Engineer: The starting design is a 73-residue minibinder against a RelE/ParE family toxin from a Rhizobiaceae toxin-antitoxin system.

Target: MKYTVRLSVAAQRDIDALVDYLVVHAGEPVAQAYIDRLQTFLKGFQSFPKRGTVRSEIRDGLRIVGFERSLSIAFTVKGETVYILRVMSGGQELRLYDE

Starting design: SEDERIIAAYLEYRRRNPDVVAAFLAALAMTPEELDVNDEGLRRLAPKIPLFDDFFEVMRLYRRYRAVMRRRQ

Here is the predicted structure of the unmutated complex.
């Protein structure tokens, strides 16, 4: 069974900002390679959606998984869809909008 | 000419995929309050969120296009 992977608007903006940061500080080739690996990692949710640590104390259904020790990816699984909620850098705690 | 290739690639993608590009640009224009993603918000926004592969493709094309257009200002 394959899951559909969708990016929330917040996650889309997180990734756009990450790309801008990497281009400025590491250059276009490094940024492109990193984003390619991130895209491949996120595609893995199509087959293996229930990864990472469940953090229901923050939000019901919330999961967090790390990527290359540099990003924390917040996501949730609803039906046959994985919603990527945030992509946070620097080991920072995931920041969802306060409820 | 490299700039011309970048512009042409984005405009051709936009011509062929107008709904994907429109959804992508609309998402970039949303305010932080519009980005509040609770369960109801996710269900309401799901049809407007581009599919995973479409997002990365349009993001790469638009980012390069945006950089060219800003340089020409």
């Amino acid at each position: 069974m394959k899951y559909t992977v969708r990016l929330s608007v917040a996650a889309q903006r997180d990734i756009d900002a990450l790309v801008d940061y990497l281009v400025v500080h590491a250059g276009e080739p490094v940024a492109q390679a990193y984003i390619d690996r991130l895209q491949t990692f996120l595609k893995g949710f199509q087959s293996f959606p229930k990864r990472g640590t469940v953090r229901s104390e923050i939000r019901d259904g919330l999961r967090i998984v790390g990527f290359e020790r540099s990003l924390s990816i917040a996501f949730t699984v609803k039906g046959e869809t994985v919603y990527i909620l945030r992509v946070m850098s620097g080991g920072q705690e995931l920041r969802l909008y306060d409820e | 000419s490299e700039d011309e290739r970048i512009i042409a690639a984005y405009l051709e993608y936009r011509r062929r995929n107008p709904d994907v590009v429109a959804a992508f640009l609309a998402a970039l224009a949303m305010t932080p309050e519009e980005l509040d993603v609770n369960d109801e918000g996710l269900r309401r926004l799901a049809p407007k969120i581009p599919l995973f592969d479409d997002f990365f493709e349009v993001m790469r094309l638009y980012r390069r296009y945006r950089a060219v257009m800003r340089r020409r200002q």

How does it sit?

Analyst: The predictions give it no settled position on the target. All structures and binding outcomes here are computed, not measured.

Engineer: Is the mutant with F to Y at binder position 52 going to bind worse?

Analyst: No, it is predicted to bind about equally, so the start remains the running best. The change adds a hydroxyl in helix 4, but neither version has a reliable pose to interpret.

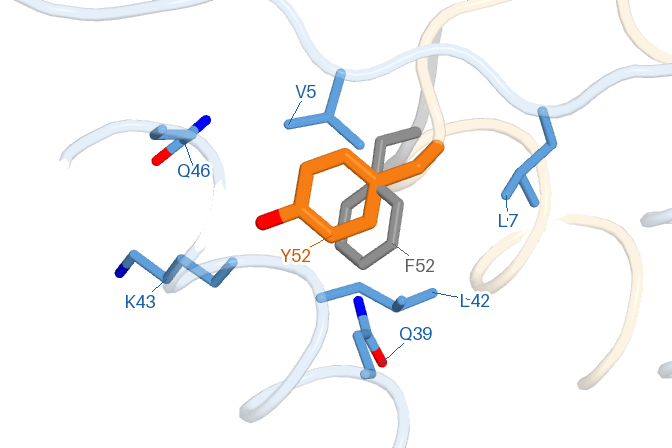
F to Y at position 52, old side chain gray and new orange, with target residues including V5, L7 and L42 in blue. These views use one predicted model apiece and draw its polar contacts as dashes; some don't hold up in repeat predictions, and the text doesn't count them.

Engineer: Tell me plainly whether D to H at position 36 helps or harms.

Analyst: Neither, really, in the predictions. This loop loses a negative charge, and the binder's placement stays uncertain.

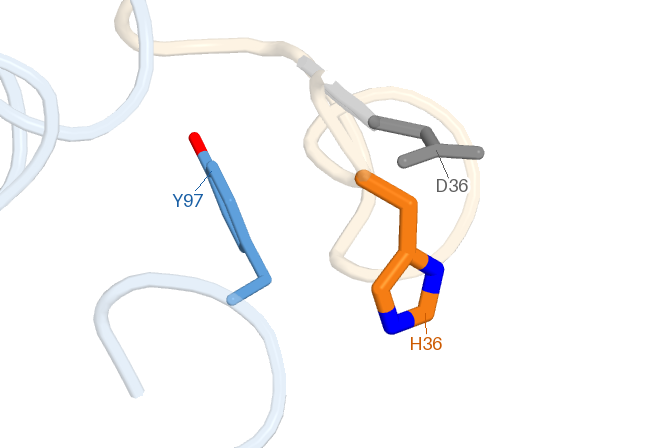
D to H at position 36, with target Y97.

Engineer: Are F to M at position 55 and R to N at position 66 together favourable or unfavourable?

Analyst: Unfavourable, as modelled. Helix 4 loses a ring and a positive charge, and there are no dependable contacts to say which matters.

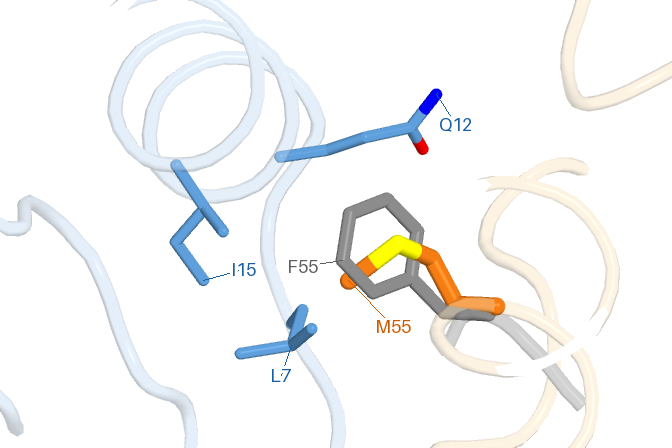
F to M at position 55, with target L7, Q12 and I15.

Engineer: Would P to Y at position 32 leave it binding any differently?

Analyst: Yes, more weakly, by prediction. Proline may usefully stiffen this loop, but without a settled pose that is conjecture.

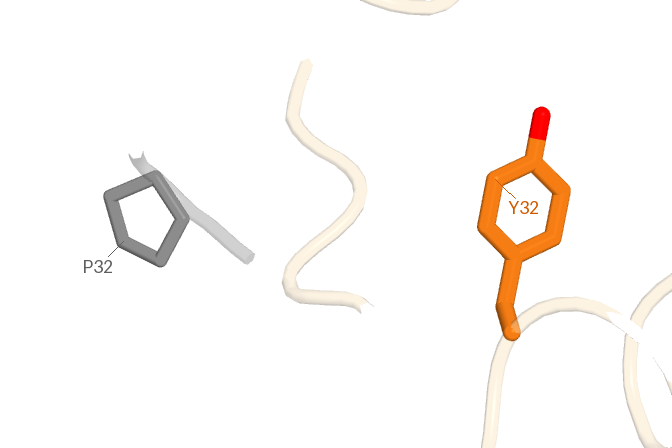
P to Y at position 32, the old binder laid onto the new pose, with no target residue close enough to draw.

Engineer: How does F to G at position 55 stack up against the running best?

Analyst: It is predicted to fall behind. Glycine removes the side chain and tends to loosen helices. Either could matter, though neither design docks convincingly.

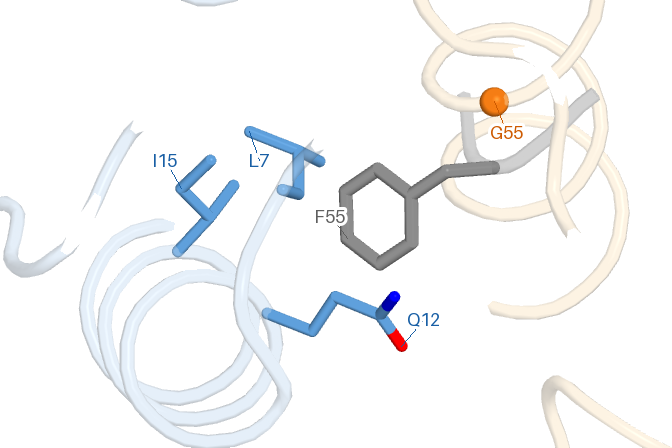
F to G at position 55, with target L7, Q12 and I15.

Engineer: Is F to Y at position 55 going to bind worse?

Analyst: No, about equally, as computed, and still without a clear pose. Beside the methionine and glycine mutants, this suggests a ring is useful here.

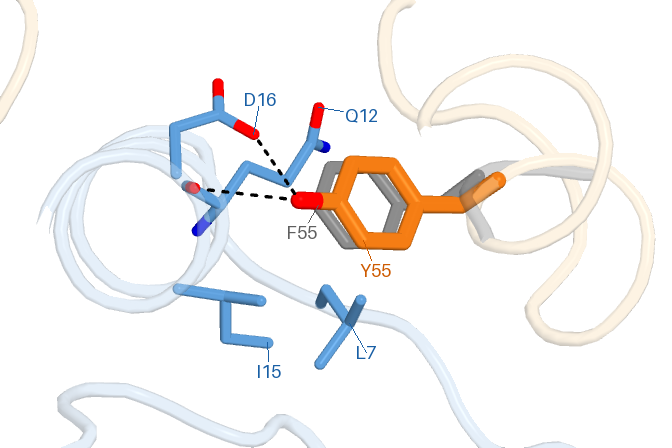
F to Y at position 55, with target L7, Q12, I15 and D16.

Engineer: Does A to V at position 27 help or harm?

Analyst: It helps predicted binding and becomes the running best. The binder now takes a defined pose, with its V27, in helix 2, against target V9, Q12 and R13. The branched side chain probably fills space that alanine leaves open.

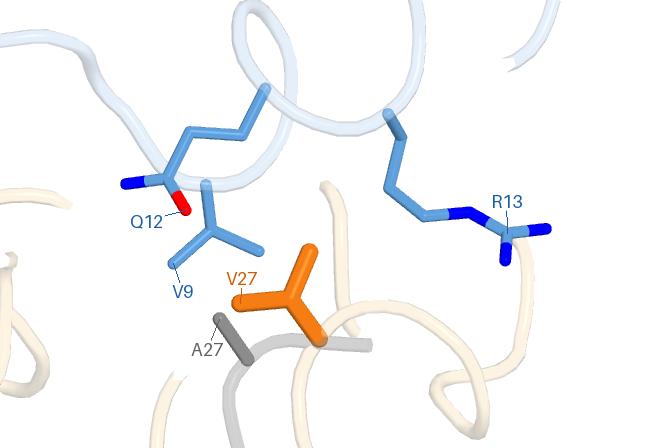
A to V at position 27, with target V9, Q12 and R13.

Engineer: State whether F to Y at position 52 with R to A at position 60 is favourable.

Analyst: Unfavourable in the model, and the pose becomes uncertain. Binder F52 had lain against target V5, L7 and L42, among others, while binder R60, in helix 4, made a salt bridge to target D36 and a hydrogen bond to Q39. Losing those bonds is a plausible cause, but the tyrosine was neutral only on the starting design, so I cannot clear it.

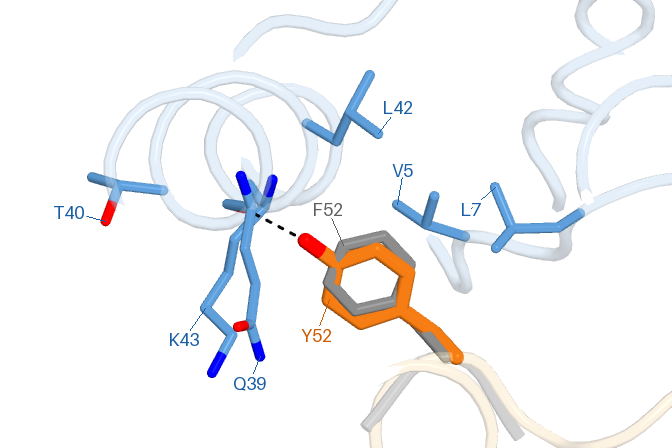
F to Y at position 52, with target V5, L7, Q39 and L42.

Engineer: Would V to Y at position 27 with A to Y at position 29 bind any differently?

Analyst: Yes, far more weakly by prediction, with no reliable placement. Tyrosine may be too large for valine's spot against target V9, Q12 and R13. Binder A29, also in helix 2, had no steady contact, though its change could contribute.

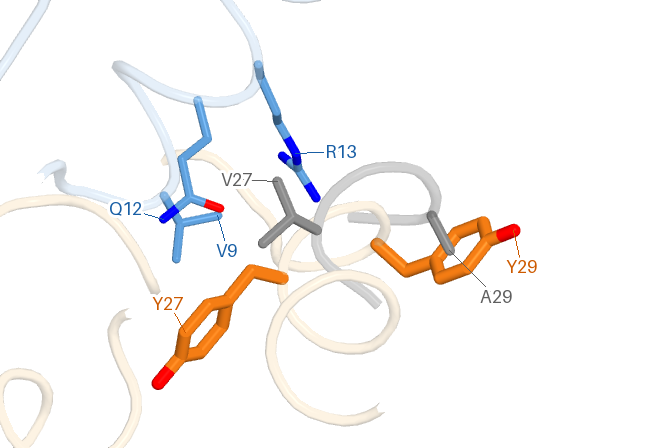
V to Y at position 27 and A to Y at position 29, with target V9, Q12 and R13.

Engineer: How does F to R at position 56 with R to N at position 63 compare?

Analyst: Far behind in predicted binding, and the docking is no longer clear. In helix 4, binder F56 had covered target I15, I35 and Q39, and binder R63 had paired with target D16 and D20. Putting charge on a greasy patch and removing it from an acidic one could both hurt.

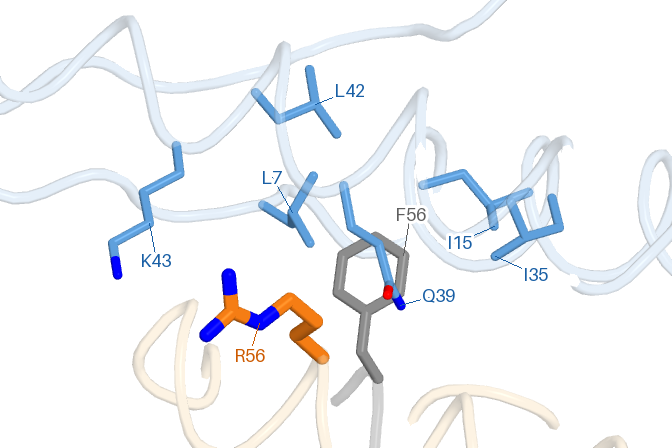
F to R at position 56, with target I15, I35, Q39 and L42.

Engineer: Is L to H at position 42 with P to L at position 50 going to bind worse?

Analyst: No, it is predicted to bind far better, and both changes carry forward. Binder P50, in a loop, only grazed target Q12. Leucine rests against it and makes a backbone hydrogen bond with target strand residue L7, perhaps because it has the amide hydrogen that proline lacks. In helix 3, binder position 42 trades target S8, Y83 and L85 for D98 and E99, hydrogen bonding to the D98 backbone. Salt bridges also rearrange elsewhere, and neither change can take sole credit.

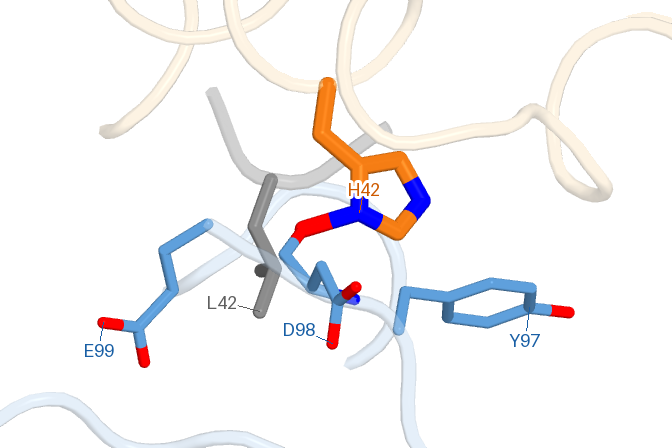
L to H at position 42, the old binder laid onto the new pose, with target Y97, D98 and E99.

Engineer: Tell me plainly whether F to Y at position 56 helps or harms.

Analyst: It greatly harms predicted binding. Phenylalanine touches target I15, I35, L38, Q39 and L42, whereas tyrosine keeps only I35 and Q39. Binder I49 also loses its backbone hydrogen bond to target R6. This largely hydrophobic pocket seems to accommodate a hydroxyl poorly.

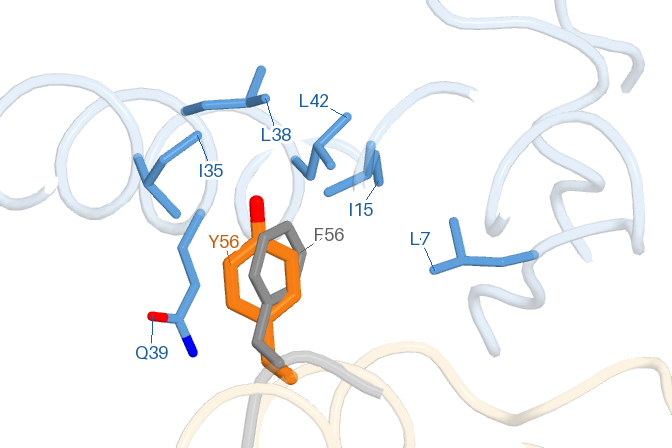
F to Y at position 56, with target I15, I35, L38, Q39 and L42.

Engineer: Is L to S at position 51 with F to V at position 52 favourable or unfavourable?

Analyst: Neither; the prediction looks neutral, so the running best stands. Serine in the loop only brushes target V5 and R6, where leucine leaned on R6. Valine reaches less of the target but keeps the backbone hydrogen bond to V5. A salt bridge from binder D53 to target K43 returns and may compensate.

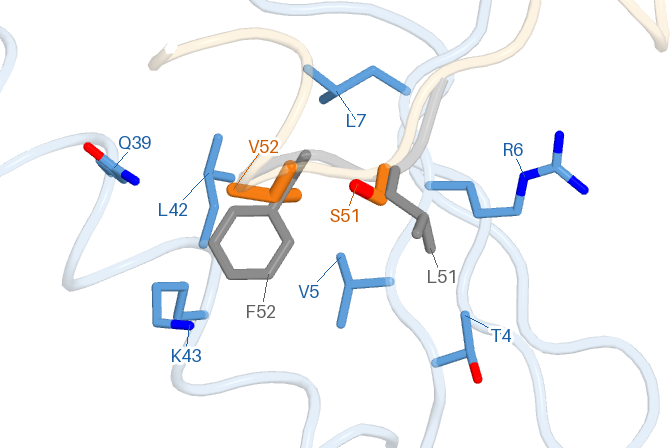
L to S at position 51 and F to V at position 52, with target V5, R6, L7 and L42.

Engineer: Would L to E at position 50 with F to D at position 52 make any difference?

Analyst: Yes, far weaker binding is expected, with no dependable pose. Both old residues made backbone bonds to the target strand, at L7 and V5. Carboxylates are costly to bury, which probably disfavours them beside those nonpolar side chains.

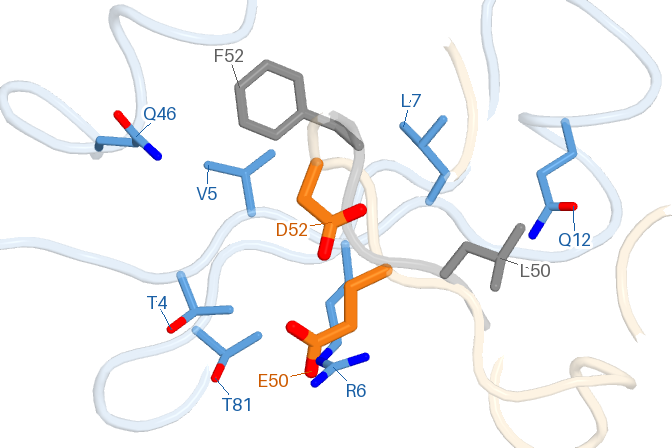
L to E at position 50 and F to D at position 52, the mutant laid onto the earlier pose, with target V5, R6, L7 and Q12.

Engineer: How does L to N at position 45 with F to V at position 52 stack up?

Analyst: Ahead, as predicted, and it becomes the running best. Binder N45, in helix 3, touches target V9 as leucine did. Binder V52 keeps the backbone bond and packing with target V5 and still meets L42, while shedding the ring's other contacts. Binder V37 and D39 now bond to target R59, and binder D36 leaves target R95 and Y97. That shift may explain the gain, since the local contacts do not.

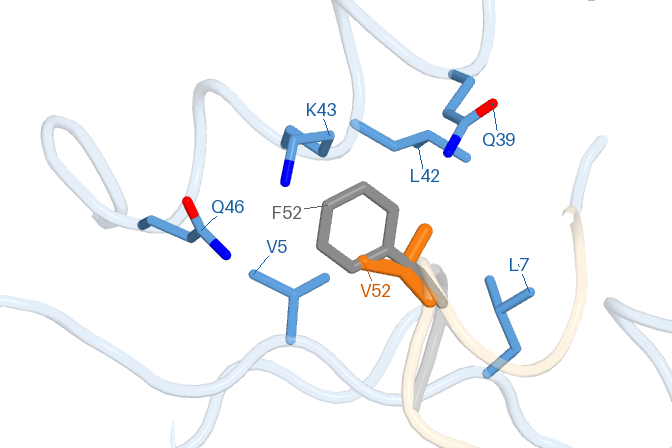
F to V at position 52, with target V5, L7, Q39 and L42.

Engineer: Is L to Y at position 28 with F to S at position 56 going to bind worse?

Analyst: Yes, worse in the model. Binder position 28, in helix 2, meets target D16 either way, but serine retains only target Q39 from the pocket. Binder R60 also loses its bonds to target D36 and Q39. The vacated pocket is the likelier cause.

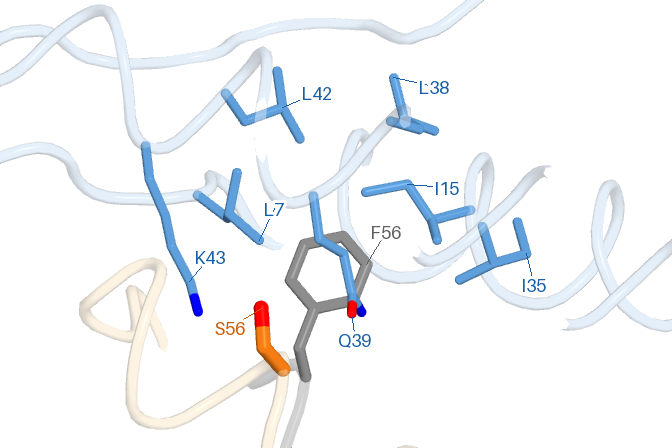
F to S at position 56, with target I15, I35, L38, Q39 and L42.

Engineer: Does L to R at position 51 with F to M at position 56 help or harm?

Analyst: Neither, really, by prediction, so they are not kept. Methionine still reaches target I15, I35 and Q39, suggesting that a flexible nonpolar chain can stand in for the ring. Binder R51 adds contact with target T4, perhaps offset by its like charge near target R6.

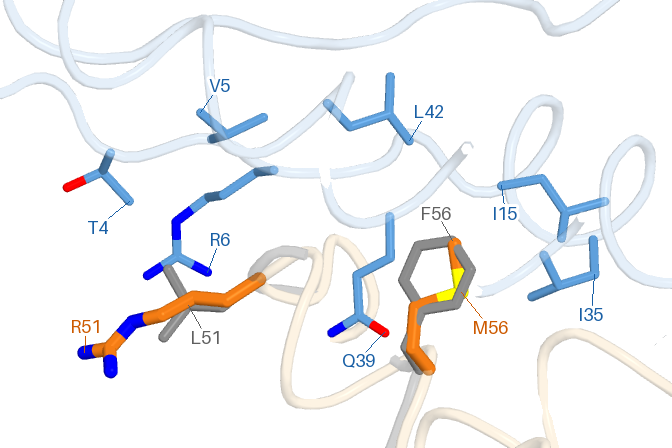
L to R at position 51 and F to M at position 56, with target T4, R6, I15, I35 and Q39.

Engineer: State whether V to N at position 27 with L to W at position 51 is favourable.

Analyst: Unfavourable, as computed. Asparagine gains a hydrogen bond to target Q12 but stops packing against R13, while tryptophan keeps target R6 and adds T4. A polar bond may be a poor exchange for valine's fit, though the two changes are not separated.

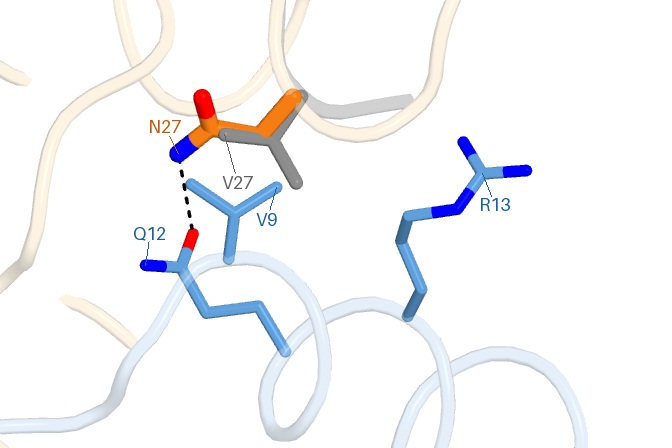
V to N at position 27, with target V9, Q12 and R13.

Engineer: Would D to A at position 19 with V to A at position 27 bind any differently?

Analyst: Yes, more weakly, the prediction says. Binder position 19, in helix 2, has no lasting contact either way. Binder A27 keeps target V9 and the backbone bond to R13 but loses packing against Q12 and R13, which fits valine's earlier advantage on its own.

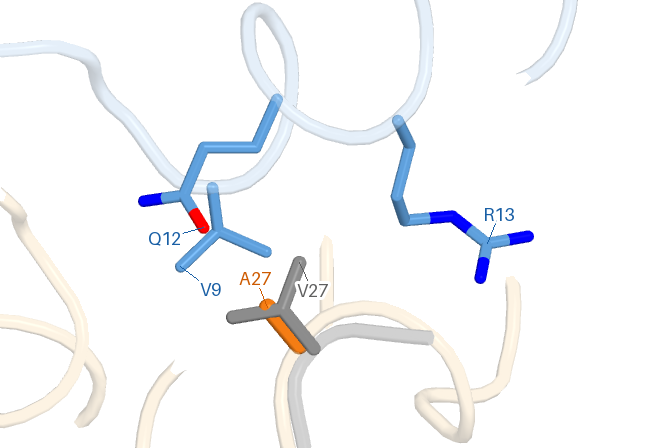
V to A at position 27, with target V9, Q12 and R13.

Engineer: Which design is best overall?

Analyst: The one carrying A to V at position 27, L to H at position 42, L to N at position 45, P to L at position 50 and F to V at position 52. It is predicted to bind far better than the start, with a confidently modelled interface.

Final design: SEDERIIAAYLEYRRRNPDVVAAFLAVLAMTPEELDVNDEGHRRNAPKILLVDDFFEVMRLYRRYRAVMRRRQ

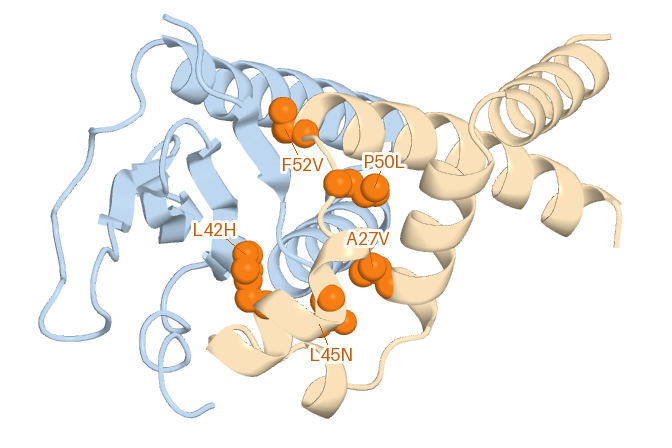
The final complex, target pale blue and binder pale orange, with side chains that differ from the start as orange spheres.

Engineer: What does this target want from a binder?

Analyst: The predictions favour a compact, branched nonpolar residue at binder position 27, against target V9, Q12 and R13. At binder position 56 they favour phenylalanine, or possibly methionine, in the pocket around target I15 and I35. Binder positions 50 and 52 pair their backbones with the target strand, with leucine suiting 50 and valine or phenylalanine suiting 52. A ring seems useful at 55, while 51 appears tolerant.

Around that core, the best model pairs binder D39 and D53 with target R59 and K43 respectively, and binder R60, R63 and R66 with the target's acidic D36, D16 and D20. Those pairs, like binder H42 and N45, are never assessed singly.

The predictions argue against tyrosine at binder position 56, alanine at 27 and glycine at 55. With less certainty, because the changes come in pairs, they also disfavour serine or arginine at 56, bulky or polar residues at 27, proline at 50, acids at 50 and 52, and removing the arginines that face the target's acids.